Side-chain replacements in a nanobody designed against FliS

The target was the bacterial flagellar secretion chaperone FliS: MMNNPYLEIMVANANPVRLVIMLYEKAINCLENALEIGDTEDFDMQRSKYEEMGRALEIISVLDAILDMEKGGEIAKNLREIYRSLTDELTYQMLKEDKERLEKVVKILKNLKSAWEEVERIHYGKAQKVAPGV

The starting nanobody, numbered sequentially along its chain, was: QVQLVETGGGLVQPGGSLKLSCAASGSISSIDAVGWYRQAPGKQRELVATMILGRFILSEDSVKGRFTISRDNAKNTVYLQMNSLKPEDTAVYYCNANNLMNPPLNYWGQGTQVTVSS

The two are predicted to dock like this:
């Protein structure tokens, strides 16, 4: 029998992947804000765009840093390769902007978020809608 | 295993301040994220602020500039300094410690009530 009823209540109401999904949502929102600003000669808007891109870069770096390479196996290895490819691309974007490539980064993040949402549904959710396609 | 105990809640007038403490029964230095969530009556639990890897702070926009998360690793304690409190900040505040990868650790404290009375 469990010794701590508080822990049992909290396990029933919480899932450990929600933080990862929130990080994805924040990174996607930052990059979509940067895309919406677009090309501009306005200094304040240019600074805001690069602040948004920098925020997304930091979030992806955090996602990379929380991976458990000892126990995550091939999934952790594959995610690390993806995250480092995305951080390399975003770093290049801050030097030379390319809207189409930035849109691809957003699409990749959305696909990964959907995969985490499916993990959340399988492990913590009740019957939910089928995960959206790519 | 880590147990979390929140203290510092209470009744406060709008514009007031409170400091919440979350004392952990074990080391929190190896836990990916330790931070604060809140749940108002009839609403879902929402993130307030969390500190990831002891340095990156993720927080809700509505509390930025008013709430500050900090921690003391020697005391295994995480703090939430809440300034300029508003009636909409009224909620039960929960401490959370979360590791995604191994094992999935998602520990919650019992919560402490914060009431901002207008």
């Amino acid at each position: 029998m469990m010794n701590n009823p508080y822990l049992e209540i909290m396990v029933a109401n919480a899932n450990p992947v929600r933080l990862v999904i929130m990080l994805y949502e924040k990174a996607i929102n930052c990059l979509e804000n940067a895309l919406e600003i677009g090309d501009t000669e306005d200094f304040d808007m240019q600074r805001s765009k690069y602040e948004e891109m920098g925020r997304a870069l930091e979030i992806i770096s955090v996602l990379d840093a929380i991976l458990d390479m000892e126990k995550g196996g091939e999934i952790a290895k594959n995610l690390r390769e993806i995250y480092r490819s995305l951080t390399d691309e975003l770093t290049y974007q801050m030097l030379k902007e390319d809207k189409e490539r930035l849109e691809k980064v957003v699409k990749i993040l959305k696909n990964l978020k959907s995969a985490w949402e499916e993990v959340e549904r399988i492990h913590y959710g009740k019957a939910q809608k089928v995960a959206p396609g790519v | 295993q880590v147990q979390l105990v929140e203290t510092g809640g209470g009744l406060v007038q709008p514009g007031g301040s409170l400091k919440l403490s979350c004392a952990a029964s074990g080391s929190i230095s190896s836990i990916d994220a330790v931070g604060w969530y809140r749940q108002a009556p009839g609403k879902q639990r929402e993130l307030v602020a969390t500190m990831i890897l002891g340095r990156f702070i993720l927080s809700e926009d509505s509390v930025k500039g008013r709430f500050t998360i900090s921690r003391d690793n020697a005391k295994n304690t995480v703090y939430l300094q809440m300034n300029s409190l508003k009636p909409e900040d009224t909620a039960v505040y929960y401490c959370n410690a979360n590791n995604l990868m191994n094992p999935p650790l998602n520990y919650w404290g019992q919560g402490t009530q914060v009431t901002v009375s207008s």

The site was a largely helical face of FliS, with nonpolar residues such as Leu19, Leu23, Val62 and Ile66 bordered by charged ones such as Lys26, Glu58, Asp68 and Lys71. The nanobody met it with CDR2, CDR3 and some framework residues. All structures and binding outcomes here were computed, not measured. Each trial was built on the best design so far, called the reference, and compared with it.

Once Pro103Phe was introduced in CDR3, the predicted interaction with the target weakened. The proline had made no lasting contact with FliS, and the variant could not be placed reliably, so contacts did not explain the loss. Removing proline's backbone constraint may have unsettled the loop.

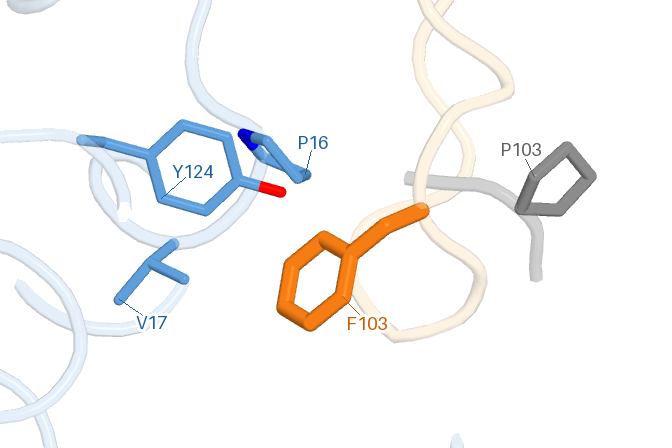
Pro103Phe with target Pro16, Val17 and Tyr124; in close-ups the old side chain is gray, the new one orange and target residues blue. In every panel, a dashed line is a polar contact in that particular model; the text follows the consensus of the predictions, so the two can differ.

With Leu100Tyr, Met101Leu and Tyr107Val, all in CDR3, the modelled complex seemed more loosely bound. Leu100 had rested on target Val20 and Met101 on target Leu67, while Tyr107 had no consistent partner. Two nonpolar contacts were reshaped at once, but the variant's pose was uncertain and no single replacement could be blamed.

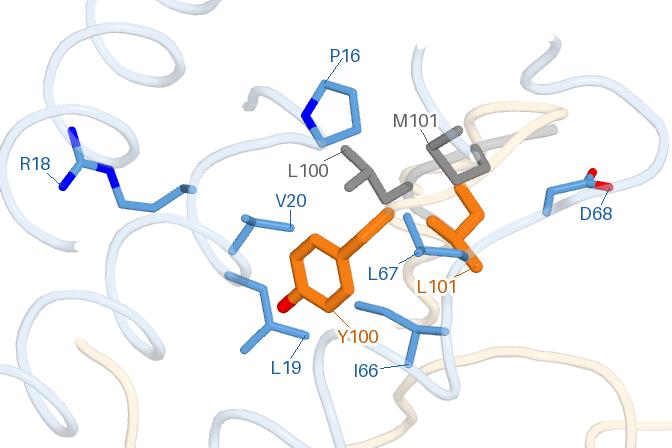
Leu100Tyr and Met101Leu, overlaid on the earlier pose, with target Val20, Ile66 and Leu67.

Predicted affinity after Leu100Phe alone was reduced. No dependable binding arrangement emerged. Phenylalanine is hydrophobic like leucine, but its broad, rigid ring may not have fitted the space beside target Val20.

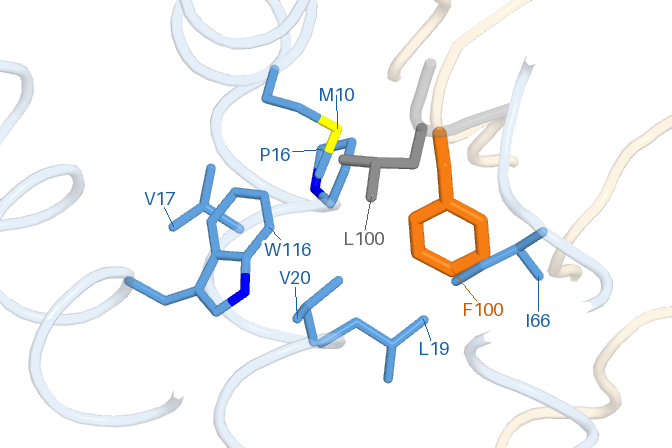
Leu100Phe with target Pro16, Leu19, Val20 and Ile66.

Judged against the reference, Phe56Gly and Leu58Ile in CDR2 plus Asn102Lys in CDR3 diminished predicted binding. Phe56 had lain against target Glu58 and Val62, Leu58 against Leu23, and Asn102 against Asp68 and Lys71. Glycine removed an entire ring from the interface, a plausible cost, though the combined changes and an unresolved pose left the cause open.

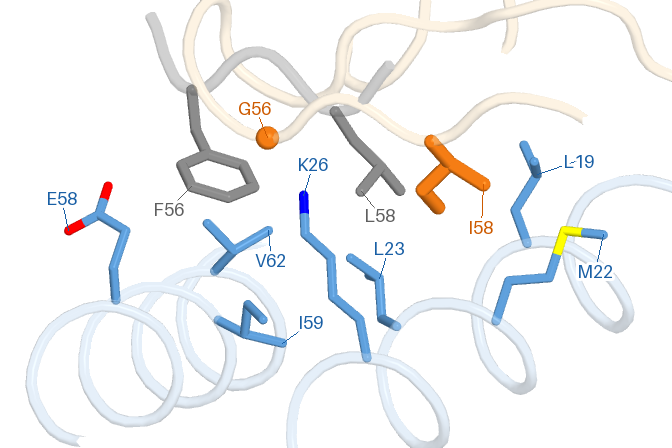
Phe56Gly and Leu58Ile with target Leu23, Glu58 and Val62.

Once Asn102Arg was introduced, the computed interaction strengthened, and this variant became the reference. Where asparagine had touched both Asp68 and Lys71 of the target, arginine lay against Asp68 only. A long, positive side chain could suit that acidic neighbor, but no salt bridge was evident at this stage. The nanobody also shifted on FliS, so the benefit need not have been local.

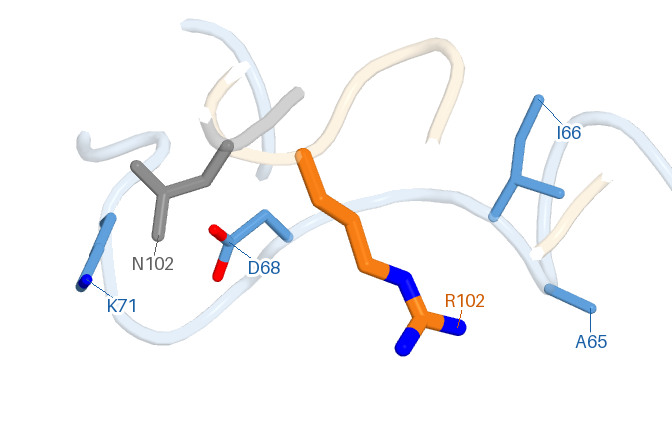
Asn102Arg with target Asp68 and Lys71.

With Phe56Lys, the predicted complex seemed much more loosely bound. In the reference, this CDR2 ring covered target Leu23, Glu58, Ile59 and Val62. Lysine might in principle have paired with Glu58, but the model found no convincing pose. A flexible, charged chain was probably a poor substitute on such a largely nonpolar patch.

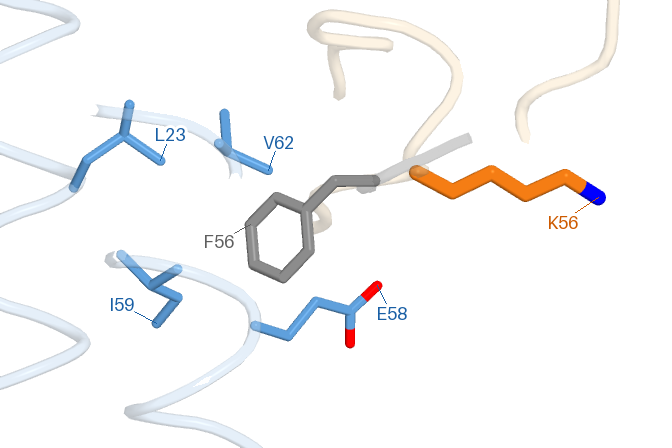
Phe56Lys, overlaid on the earlier pose, with target Leu23, Glu58, Ile59 and Val62.

Expected affinity after Pro104Asp in CDR3 was greatly improved, and the replacement was carried forward alongside Arg102. Neither this reference's proline nor the new aspartate touched FliS consistently. Elsewhere, binder Leu100 picked up target Val20, and Arg102 came against target Lys71 despite their like charges, while binder Ile52 lost Val62. The effect was presumably indirect, perhaps through a different loop shape.

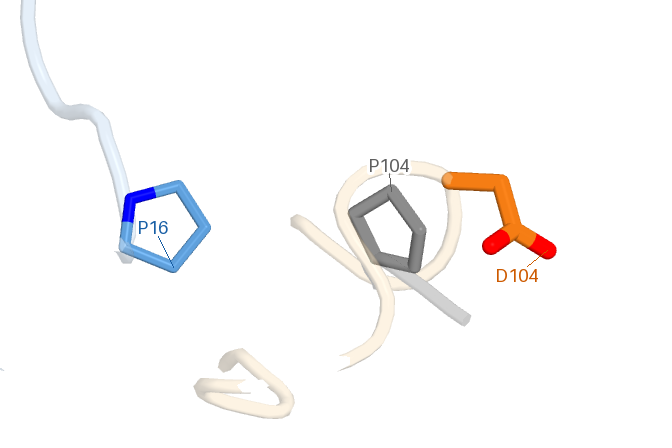
Pro104Asp with target Pro16.

Compared with that reference, Asp32Trp in CDR1, Phe56Gln and the reversion Arg102Asn sharply diminished predicted binding. Asp32 had only grazed target Ile66, Phe56 had covered the patch around Val62, and Arg102 had leaned on Lys71. The new pose was unreliable. A polar amide replacing the ring and the loss of the helpful arginine were both suspects, as was the bulky tryptophan.

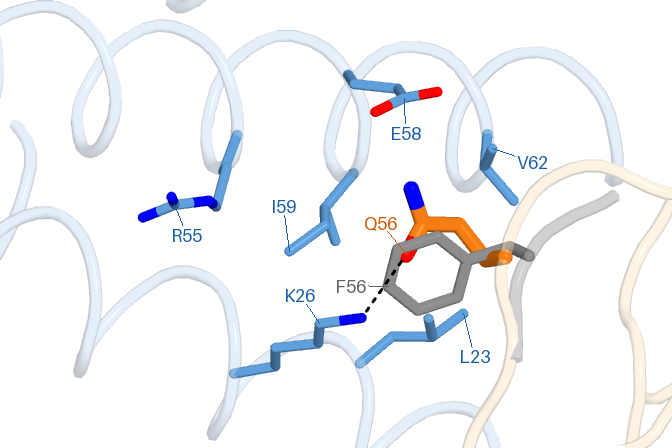
Phe56Gln with target Leu23, Glu58, Ile59 and Val62.

Once Pro103Phe was introduced again, now between Arg102 and Asp104, the modelled interaction weakened greatly. Proline had brushed target Pro16 and Tyr124, whereas phenylalanine found no stable partner. Binder Leu100 traded target Val20 for Pro16, and Arg102 traded Lys71 for Asp68. In this setting, the replacement seemed to rearrange the loop's contacts without giving the ring anywhere to settle.

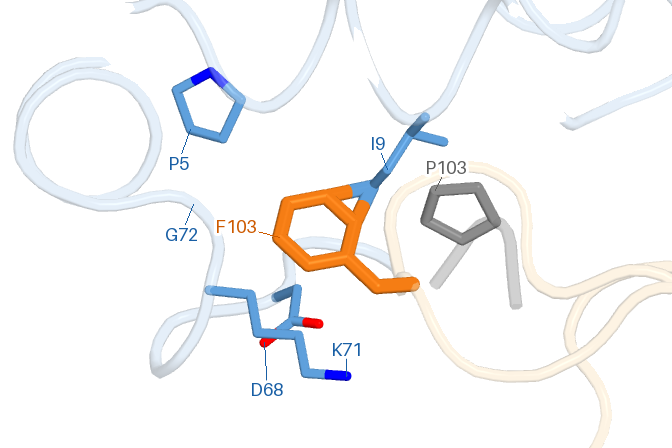
Pro103Phe, with the old binder overlaid on the new pose, and target Pro5, Ile9, Asp68, Lys71 and Gly72.

With Asp32Tyr, Leu100Thr and the CDR3 replacement Asn106Gly, the computed complex seemed far more loosely bound and had no trustworthy pose. Asp32 and Asn106 had been marginal contacts, at target Ile66 and Ala14 respectively, but Leu100 had nestled among Leu19, Val20 and Ile66. Putting a shorter, polar threonine there was a likely cost, though it was not tested separately.

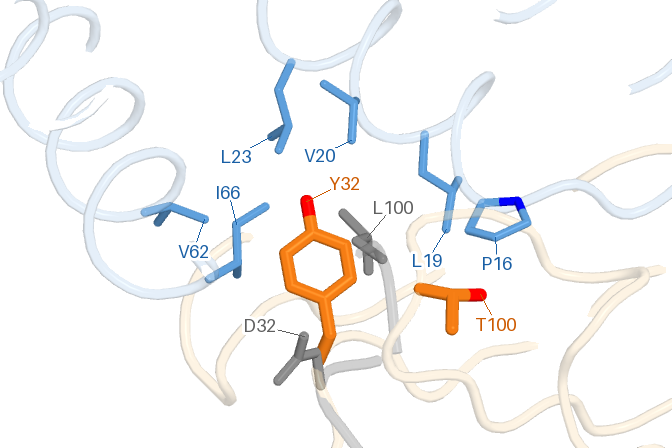
Leu100Thr and Asp32Tyr, overlaid on the earlier pose, with target Leu19, Val20 and Ile66.

Predicted affinity after Leu100Val was reduced. Valine kept target Leu19 and Ile66 but no longer reached Val20. Further away, binder Tyr37 lost target Ala14 and binder Leu58 lost Leu23. Together with the phenylalanine result, this suggested that hydrophobicity was not enough at position 100, and that leucine's length and shape mattered.

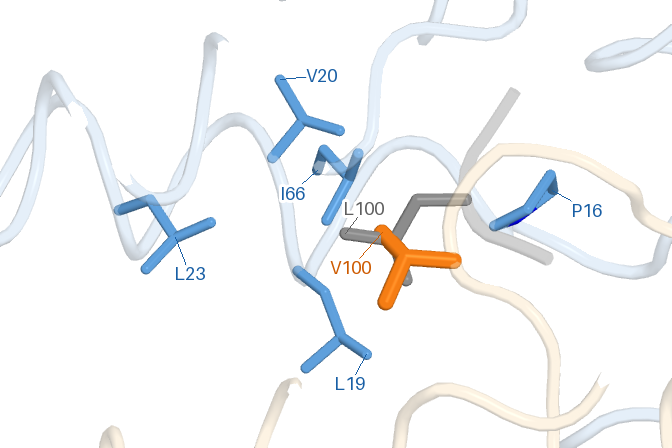
Leu100Val with target Leu19, Val20 and Ile66.

Relative to the reference, Phe56Tyr, Leu58Tyr and the CDR3 replacement Asn99Leu greatly diminished expected binding. Phe56 and Leu58 had shared target Leu23, with Leu58 also reaching Lys26, while Asn99 had just skimmed Pro16. Two neighboring tyrosines may have crowded the surface or buried unpaired hydroxyls, but the variant's placement was too uncertain to tell.

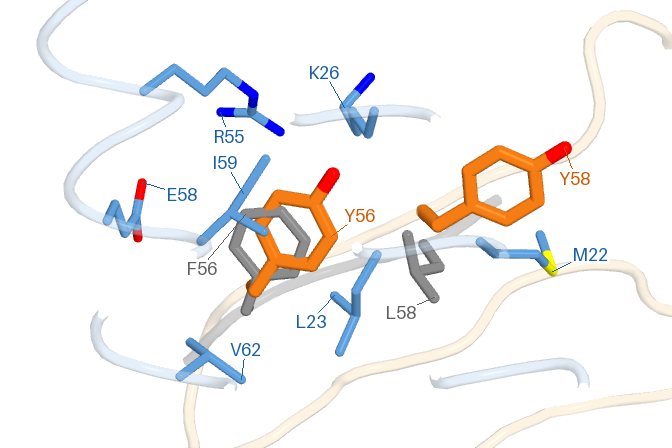
Phe56Tyr and Leu58Tyr, overlaid on the earlier pose, with target Leu23, Lys26, Glu58 and Val62.

Once Phe56Ala was introduced, the predicted interaction became much weaker, with no well-defined pose. A methyl group could hardly span target Leu23, Glu58, Ile59 and Val62 as the ring had. Since alanine adds no charge, the earlier loss with lysine probably also reflected the missing ring.

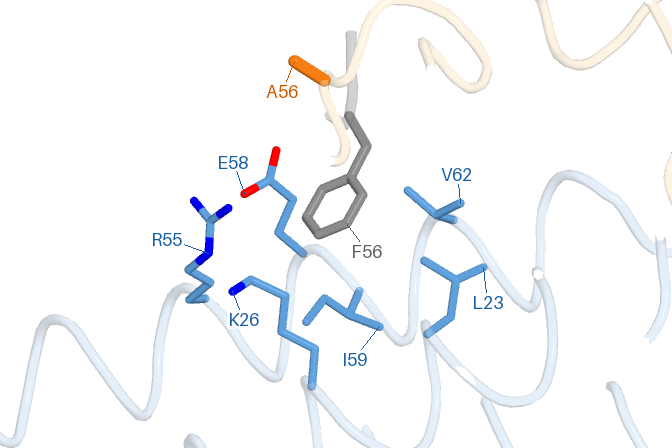
Phe56Ala, overlaid on the earlier pose, with target Leu23, Glu58, Ile59 and Val62.

With Asn98Ala in CDR3, the modelled complex seemed more tightly bound, and the variant became the reference. Asparagine had made only glancing contact with target Pro16 and Leu19, whereas alanine sat against Pro16. Binder Gln44 gained a hydrogen bond to target Asn13, Arg45 met Ala14, and Leu53 met Ala65. Removing a polar amide beside nonpolar residues may have let the surfaces settle closer.

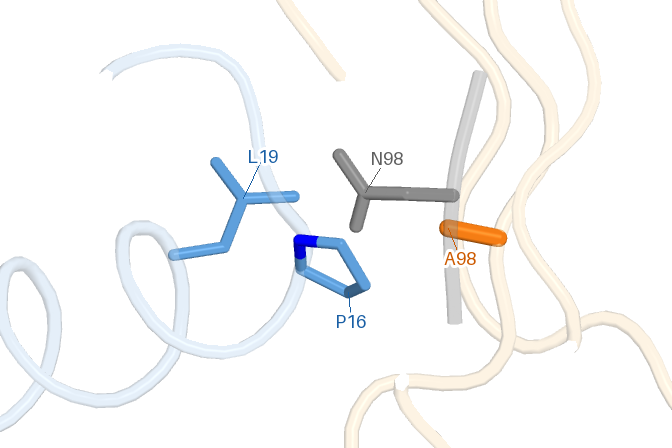
Asn98Ala with target Pro16 and Leu19.

Computed affinity after Asp32Asn, the CDR2 replacement Ser59Gln and Pro103Phe was improved, and all three were kept. Position 32 stayed against target Ile66, now without a charge, and position 59 had no regular contact either way. Pro103 had touched target His123, but Phe103 spread across Val17, Val119, His123 and Tyr124, a surface chemically suited to an aromatic ring. Binder Leu100 gained Pro16, and binder Lys64 was no longer close to the like-charged target Lys26. No replacement could take sole credit, especially as Phe103 alone had lowered predicted binding in earlier backgrounds.

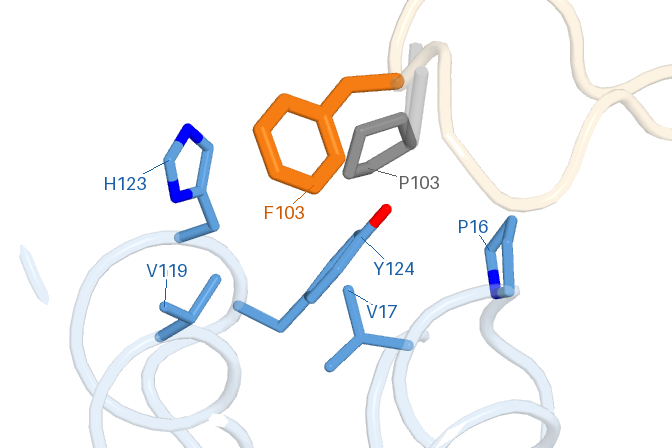
Pro103Phe with target Val17, Val119, His123 and Tyr124.

Judged against this reference, Leu100Phe markedly diminished predicted binding. Leucine had been seated among target Pro16, Leu19 and Ile66, and the variant could not be positioned with confidence. The ring again seemed a poor fit, even though the surrounding loop had changed.

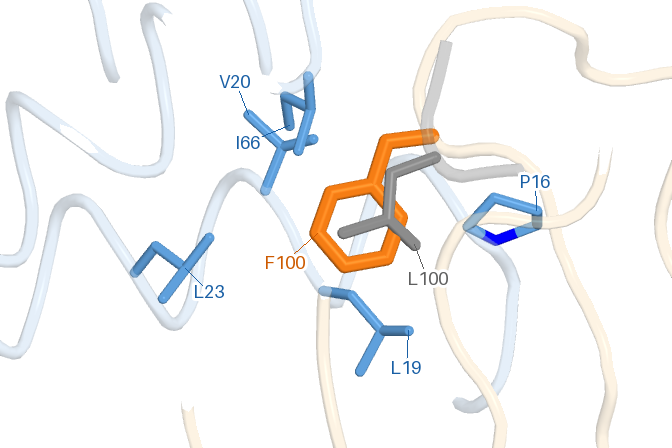
Leu100Phe with target Pro16, Leu19, Val20 and Ile66.

Once Phe56Thr, Leu58Gly and Leu100Ile were introduced, the expected interaction weakened severely and the pose became doubtful. The first two stripped away bulk that had covered target Leu19, Leu23, Lys26, Glu58, Ile59 and Val62. Isoleucine preserved leucine's size but moved its branch point beside target Pro16, Leu19 and Ile66. Their individual effects could not be separated.

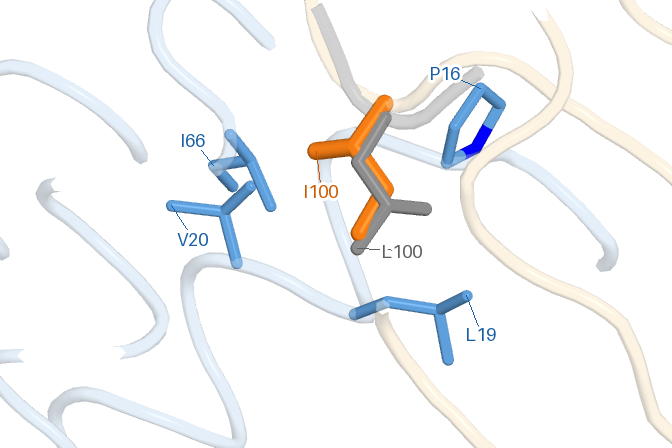
Leu100Ile with target Pro16, Leu19, Val20 and Ile66.

The best design overall carried Asp32Asn, Ser59Gln, Asn98Ala, Asn102Arg, Pro103Phe and Pro104Asp. It was predicted to bind far better than the start, with a confidently modelled interface, and its sequence was: QVQLVETGGGLVQPGGSLKLSCAASGSISSINAVGWYRQAPGKQRELVATMILGRFILQEDSVKGRFTISRDNAKNTVYLQMNSLKPEDTAVYYCNAANLMRFDLNYWGQGTQVTVSS

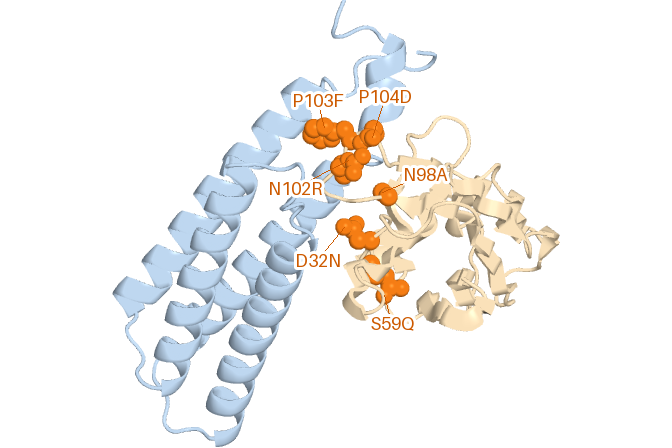
The whole final complex, with the target pale blue, the binder pale orange and side chains that differ from the start as orange spheres.

The predictions favored a binder that covered the nonpolar face of FliS with closely fitting side chains. The clearest preferences were Phe56 over target Leu23, Ile59 and Val62, and Leu100 among Pro16, Leu19 and Ile66. Binder Leu47, Ile52, Leu53 and Leu58 extended that coverage, and Met101 reached target Val20, Ile66, Leu67 and Trp116, although none of these was tested alone.

Around that core, the models preferred a small alanine at binder position 98, aspartate over proline at 104, and arginine at 102, which ended up in a salt bridge with target Asp68 despite the nearby Lys71. Phenylalanine at 103 was favored only in the combination where it reached the patch around target His123 and Tyr124. The predictions argued against shrinking or charging position 56, making position 100 shorter or aromatic, and assuming that a CDR3 replacement would behave the same way in every background.